# A minibinder at a methionine-centred site on glutathione S-transferase

A loop methionine, surrounded by aromatic and aliphatic side chains, marked the site examined on this glutathione S-transferase from Alphaproteobacteria. A 64-residue helical minibinder was modelled against it, and each set of edits was applied to the best design so far, termed the baseline. All structures and binding outcomes described here were computed, and none came from an assay.

Target sequence: MLKIYGHFMSMPTNKVRLCVSYLELPHEYIHVDLQAGEQLKPEYLETNPAGRVPAIDDSGFKLSQSDAINKYLCALSGPSSFYPPEPQEQAVVNQWADMGSHHVMQAMARVFFNKIVCKLLGQEPDAASITTGENMLARDLPLINSQLQENIHLAGDHITLADINLQAALEPADMCGIDLSEYAAIAKWRAELMRQEFYQRVHAHFASEMNET

Starting binder sequence: MSEAEEEFIAQPFGGRKVTEENVSDKLEEYKRLHPDYEKDPFFRNFVKFLYRERRELRRERRRR

The predicted pose of the binder on its target:
């Protein structure tokens, strides 16, 4: 049984949740109560000694690092256009997936932490870090928008890990006041992804785990 | 990027608790500034998380 450990606010977790949902792999999603410190308890540290999310346990095979996890999940599912085995096609997917993980997600994390999370924790935001994150997005989003003007999906004609990484990185954008409607191709691409059942399963599943009042 | 920002990516909130006042203030701000937040599933679930955290903080306060 594949077990996936995470938290709904973790952008790296959401890369894994979106990937496993797209691949339709049977799994158990296990919420880690980060506010209660569950990631630091001995039970979790047996799965991931770093005490971080996401992590997986696939019948005793334990792995962390969201991008490594997703490549493993693609290998379990076999070859497909989602993570193509042809070297040049895979390299293009990796290029755009790395843009999502290492540029867009880092920029968004600066803005999300400082505009939203800091104040919830009673901490002062770092205005210079917000500016840095916003400048990084202002540099990267026009390039991504141009790519999506020429391609249905981020890495070409098919949905791939590149789309998963970008979607996960952009999920806090509205909360952070980052107006994606300025980028018409990104906005259209995002709306199409969010309508798909694989995307809706991720957020519907988590919502059913929380007591709503 | 600061250590706190890196920690947030790796483990959001990381064992730190929000306060009832800060949660209440943010919930009012979000509803006012983002009335369509429910159309964004991530934002919707974040708001539900904040309501749940406030409910737990109120329960803890009543037990004292």
């Amino acid at each position: 049984m594949l077990k996936i450990y995470g938290h709904f606010m973790s952008m790296p977790t959401n890369k894994v949740r979106l990937c496993v949902s797209y691949l339709e792999l049977p799994h158990e999603y296990i919420h880690v109560d980060l506010q209660a410190g569950e990631q630091l308890k001995p039970e979790y540290l047996e799965t991931n000694p770093a005490g971080r999310v996401p992590a997986i346990d696939d019948s005793g095979f334990k792995l962390s690092q969201s991008d490594a996890i997703n490549k493993y999940l693609c290998a379990l599912s076999g070859p497909s256009s989602f993570y193509p085995p042809e070297p040049q096609e895979q390299a293009v997917v990796n290029q755009w997936a790395d843009m999502g993980s290492h540029h867009v997600m880092q920029a968004m994390a600066r803005v999300f932490f400082n505009k939203i999370v800091c104040k919830l924790l009673g901490q002062e935001p770092d205005a210079a870090s917000i500016t840095t994150g916003e400048n990084m997005l202002a540099r990267d989003l026009p390039l991504i928008n141009s790519q999506l003007q020429e391609n249905i999906h981020l890495a070409g004609d098919h949905i791939t890990l590149a789309d998963i990484n970008l979607q996960a990185a952009l999920e806090p954008a509205d909360m952070c006041g980052i107006d994606l409607s300025e980028y018409a191709a990104i906005a259209k691409w995002r709306a199409e992804l969010m309508r798909q059942e694989f995307y809706q399963r991720v957020h519907a599943h988590f919502a059913s785990e929380m007591n709503e009042t | 990027m600061s250590e706190a920002e890196e920690e947030f990516i790796a483990q959001p909130f990381g064992g730190r608790k929000v306060t009832e006042e800060n949660v209440s203030d943010k919930l009012e701000e979000y509803k006012r500034l983002h009335p369509d937040y429910e159309k964004d599933p991530f934002f919707r679930n974040f708001v539900k998380f904040l309501y749940r955290e406030r409910r737990e903080l109120r329960r803890e306060r009543r037990r004292r």

In the starting model, the binder's third helix and the loop after its first helix both touched this methionine, target Met9.

## The flanks of target Met9

The first design carried F49W, in the third helix, where binder Phe49 had rested against target Phe8, Met9 and Gln35. In predicted binding, the advantage over the baseline went to the variant. Trp49 kept target Phe8 and Met9 as neighbours and exchanged Gln35 for Phe206, suggesting that the larger ring better spanned this aromatic patch. F49W was carried forward.

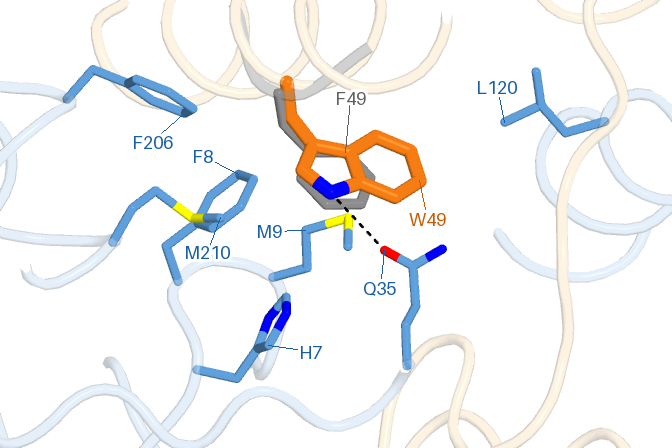
F49W beside target Phe8, Met9 and Phe206, with the old side chain in gray, the new one in orange and target residues in blue. Only one of the repeated predictions is pictured each time, with dashes for its possible hydrogen bonds; the discussion ignores those that don't recur across predictions.

The next design combined F8I and N45L. Binder Phe8, in the first helix, had lain against target Phe112, Phe113 and Val117, while Asn45, in the third, had touched target Phe8 and Phe206 and hydrogen-bonded to the His203 backbone. Put simply, the pair was predicted to make the binder hold far less tightly. No reliable pose emerged, so contacts could not explain the loss, although the edits removed both an aromatic ring and a hydrogen-bonding amide.

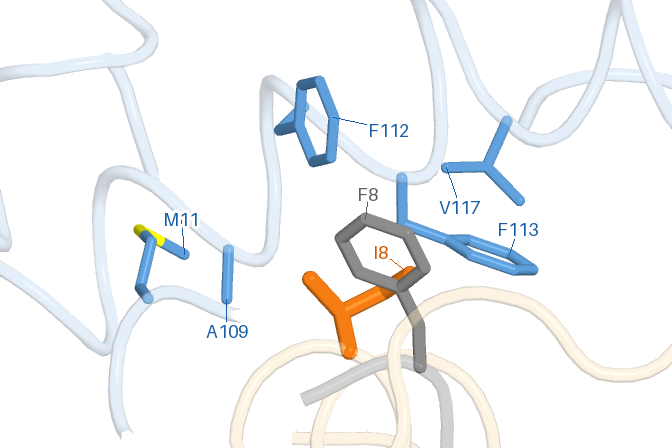
F8I with target Phe112, Phe113 and Val117.

Q11K replaced a binder loop glutamine that had touched target Leu34 and hydrogen-bonded to Gln39. Relative to the baseline, it was predicted to bind about equally well. Lys11 retained only the Leu34 contact, and the salt bridge from binder Glu7 to target Arg52 also disappeared, implying that neither polar link contributed much here. The edit was not kept.

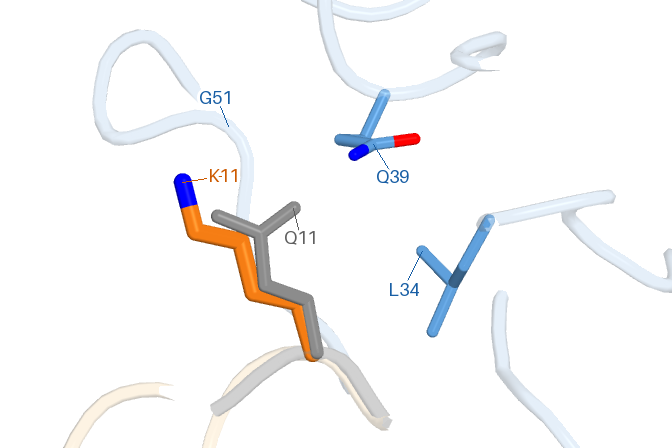
Q11K near target Leu34, Gln39 and Gly51.

N45R changed only the binder asparagine that lay against target Phe8 and Phe206 and bonded to the His203 backbone. This variant was computed to bind the target far worse. Arg45 gave up that bond for one to the target Phe8 backbone and a salt bridge with Glu171, while binder Asp40 lost its bridge to target Arg190. Accommodating a long, charged side chain among nonpolar groups may have cost more than the new interactions returned.

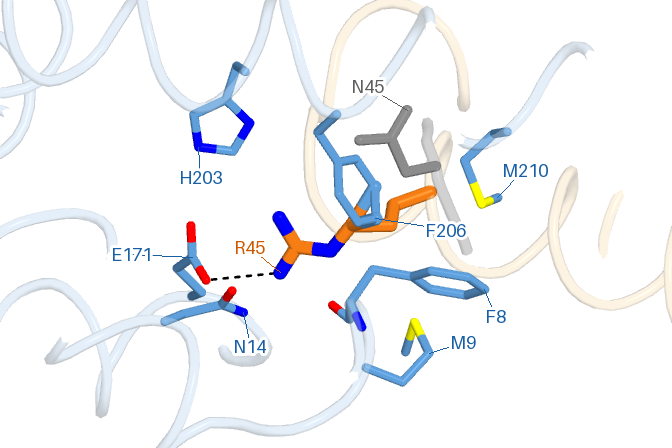
N45R among target Phe8, Met9, Glu171, His203 and Phe206.

## The binder loop and neighbouring hydrophobic surfaces

F8D and F13T were made together. Binder Phe8 had covered target Phe112, Phe113 and Val117, and the loop residue Phe13 had met target Met9, Val117, Leu120 and Leu121. The predicted advantage lay with the baseline. Asp8 formed a salt bridge with target Arg52, and Thr13 touched target Gln35 and bonded to the Leu34 backbone. These polar contacts probably failed to replace the hydrophobic burial around Val117, though each edit's share was unresolved.

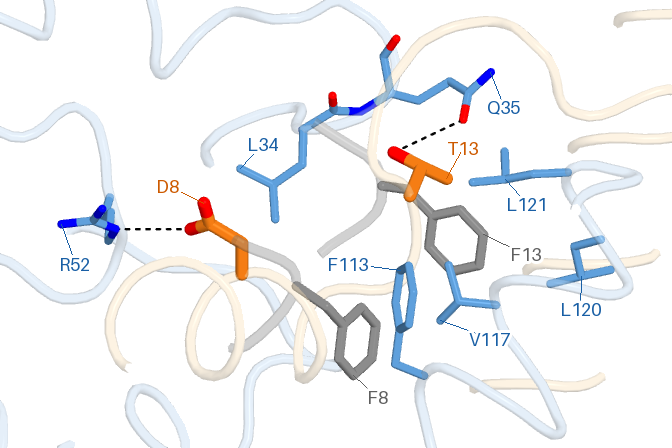
F13T and F8D with target Leu34, Gln35, Arg52, Phe113 and Val117.

Another design paired P12V with F46S. Binder Pro12 had sat against target Met9, Ser10 and Leu34, and Phe46, in the third helix, against target Met9, Ile116 and Met175. In short, the edits made modelled binding much weaker. Of these partners, Val12 kept only Leu34 and Ser46 only Met175, and binder Ala10 lost its backbone bond to target Val53. A looser loop, a gap left by the ring, or both could have been responsible.

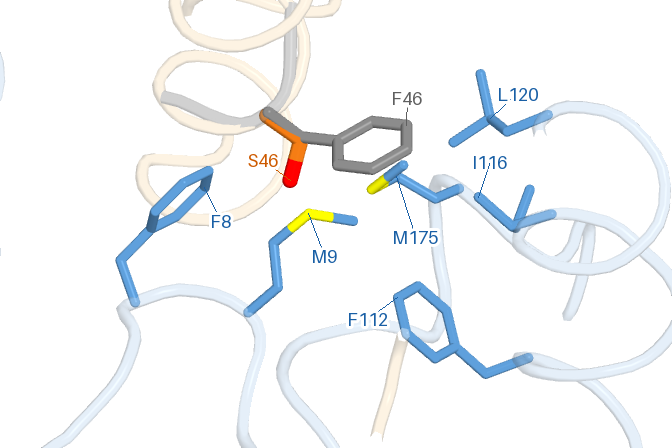
F46S beside target Met9, Phe112, Ile116 and Met175.

Q11G and F13L both fell in the binder loop, where Gln11 had engaged target Leu34 and Gln39, and Phe13 had joined target Met9 to the Val117 patch. Against the baseline, the design was predicted to bind far worse. Gly11 only grazed the target, and Leu13 left the patch for target Gln35. Hydrophobicity alone may have been insufficient at position 13, although glycine could also have made the loop too flexible.

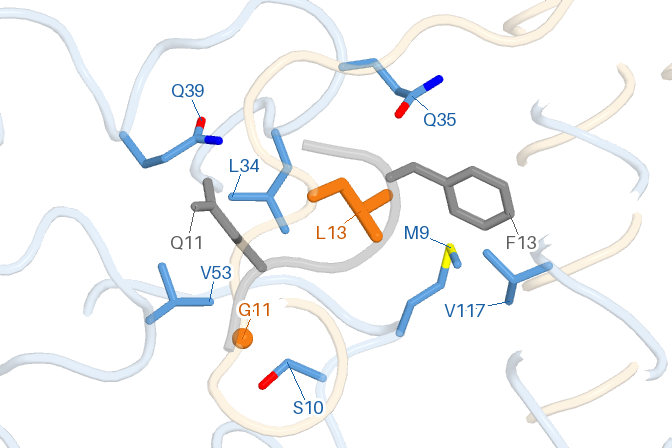
F13L and Q11G with target Met9, Leu34, Gln35, Gln39 and Val117.

## The charged margins

D40S and R52A lay at opposite ends of the third helix's contact surface. Binder Asp40 had paired with target Arg190 while sitting near the like-charged Asp174, and binder Arg52 had touched target Met210 and formed a salt bridge with Glu212. The variant was expected to bind about as well as the baseline, and it was not retained. Both new side chains made only marginal contact, suggesting that the bridges were dispensable, perhaps partly because repulsion from Asp174 was relieved.

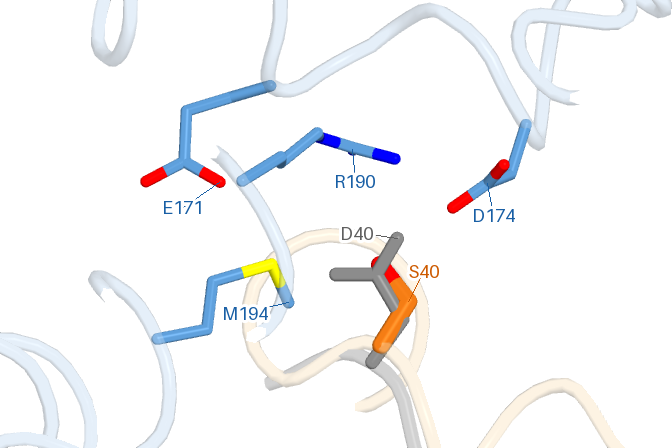
D40S near target Glu171, Asp174, Arg190 and Met194.

R16E was combined with D40N, altering a binder loop arginine that had leaned on target Leu121 and the aspartate that had paired with target Arg190. Together they were predicted to loosen binding greatly. The complex could not be modelled with confidence, leaving no contacts to interpret. Since serine had been tolerated at position 40, charge reversal at 16 was the likelier cause, but it was not examined alone.

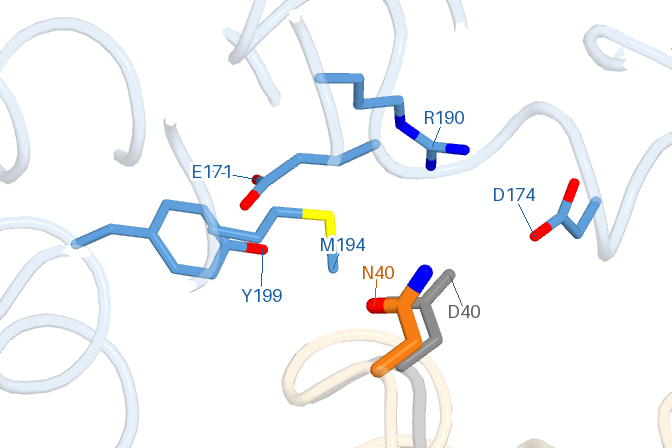
D40N with target Asp174, Arg190 and Tyr199.

F13Q and R52M replaced the binder ring between target Met9 and the Val117 patch, and the binder arginine beside target Met210 and Glu212. Compared with the baseline, computed binding was worse. Met52 still touched Met210, but Gln13 merely brushed target Gln39, and several contacts near the binder's N-terminus vanished. Given the tolerance of alanine at 52, the missing ring was the more plausible explanation.

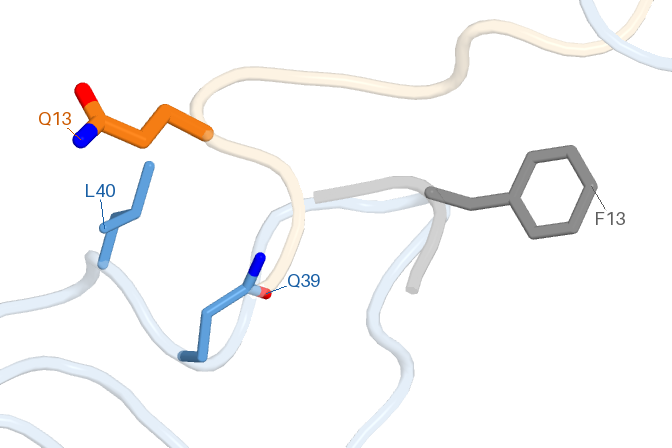
F13Q near target Gln39 and Leu40, with the old binder superimposed on the new pose.

## The third helix and its partners

F42G removed a binder ring that had nestled among target Met9, Phe112, Glu171, Pro172, Met175 and His203. The variant was predicted to bind the target far worse. No dependable pose was obtained, but glycine would presumably have left this pocket empty and may also have destabilised the helix.

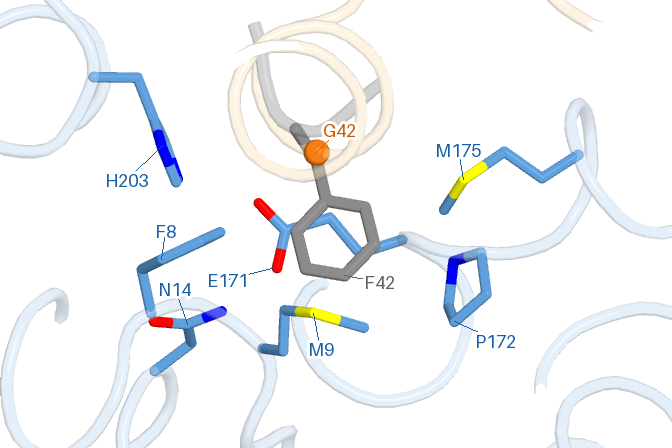
F42G among target Met9, Glu171, Pro172, Met175 and His203.

A10W was paired with W49L. Binder Ala10, in the first helix, had touched target Arg52 and shared a backbone hydrogen bond with Val53, while Trp49 had covered target Phe8, Met9 and Phe206. The binding prediction favored the baseline. Trp10 reached target Pro12 but lost the backbone bond, and both Leu49 and binder Phe13 were out of contact with Met9. Either added bulk at 10 or reduced coverage at 49 could have disturbed the fit.

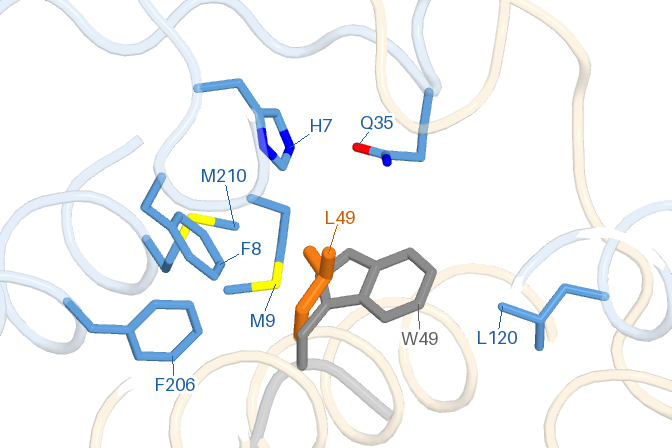
W49L beside target Phe8, Met9 and Phe206.

R16K and F42Y altered the binder arginine on target Leu121 and the binder ring in the pocket between target Met9 and Met175. Put simply, they made the binder hold more tightly in the prediction. Lys16 preserved the Leu121 contact, and Tyr42 kept most of the pocket contacts while adding a hydrogen bond to the Met9 backbone. That bond was a plausible source of the gain, although neither edit was isolated. Both entered the baseline.

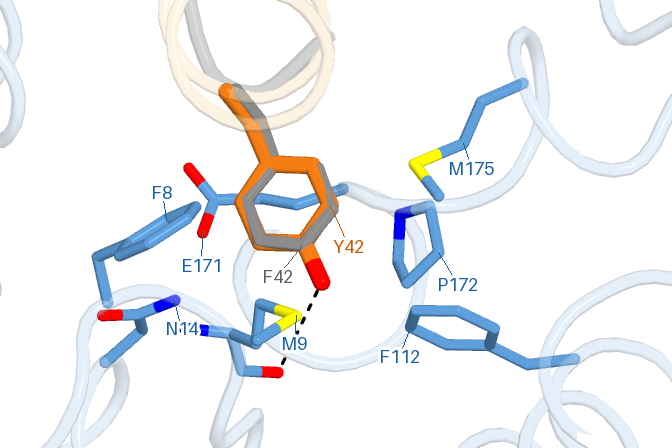
F42Y with target Met9, Phe112, Glu171, Pro172 and Met175.

Y42W and N45W replaced binder residues that had hydrogen-bonded to the target backbone, Tyr42 at Met9 and Asn45 at His203. Versus the baseline, the design was modelled to bind far worse. Trp42 stayed in the pocket without the Met9 bond, Trp45 kept a His203 bond and reached target Ala207, and binder Asp40 parted from target Arg190. Two bulky rings a helical turn apart may have crowded the site.

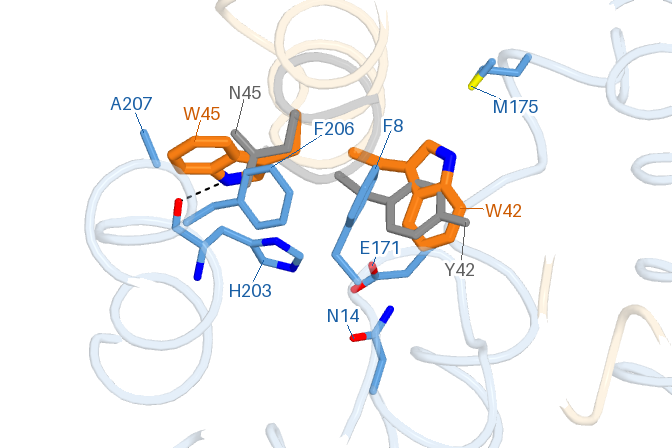
Y42W and N45W among target Phe8, Glu171, Met175, His203 and Phe206.

G14A and R52K changed a binder loop glycine that had skimmed target Leu34 and Gln39, and the binder arginine then resting on target Phe206 and Met210. The advantage in predicted binding went to the variant, and both edits were kept. Ala14 still made little contact and Lys52 touched only Met210, while binder Phe13 gained target Gln35. The contacts did not clearly explain the improvement, though alanine may have steadied the loop.

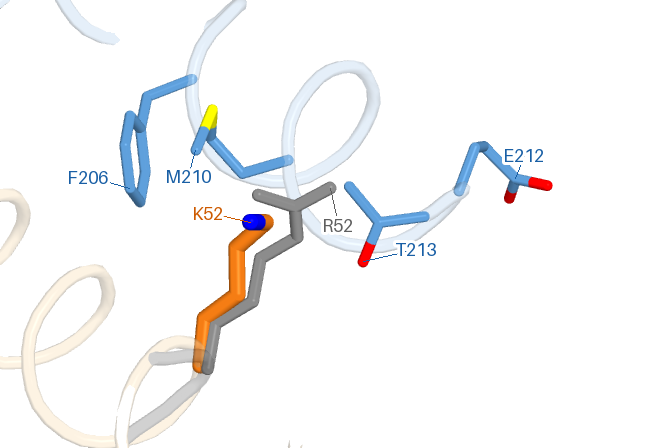
R52K near target Phe206, Met210, Glu212 and Thr213.

## The interface as a whole

The best design carried G14A, R16K, F42Y, F49W and R52K, and was predicted to bind far better than the starting sequence.

Final binder sequence: MSEAEEEFIAQPFAGKKVTEENVSDKLEEYKRLHPDYEKDPYFRNFVKWLYKERRELRRERRRR

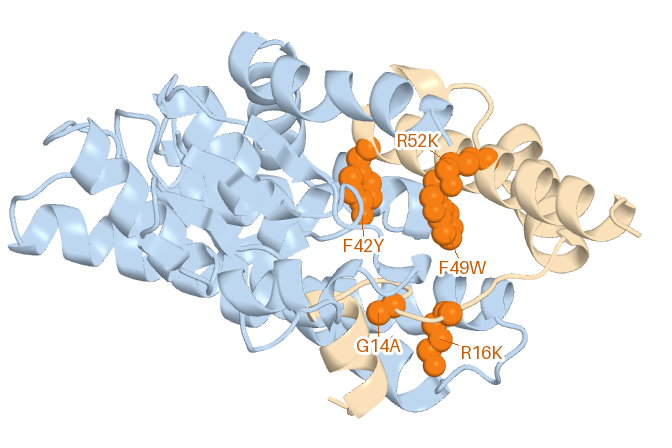
The final complex, with the target in pale blue, the binder in pale orange and side chains that differ from the start as orange spheres.

The predictions favored a binder that surrounded target Met9 and covered the Val117 patch with aromatic rings. The clearest evidence, from single edits, supported tryptophan at binder position 49 and a filled pocket at 42, where tyrosine could also bond to the target backbone. Paired edits pointed less directly to phenylalanine at binder positions 8, 13 and 46, alanine at 10 and proline at 12. Compact, neutral asparagine was preferred at 45, since every design that replaced it fared far worse.

At the margins, binder positions 11, 40 and 52 tolerated some substitutions, and the favored combination had alanine at 14 and lysine at 16 and 52. The predictions argued against shrinking the interface rings or exchanging them for small polar groups, against placing tryptophan at both 42 and 45, and more tentatively against a negative charge at 16. New salt bridges did not compensate for disturbing the central contacts.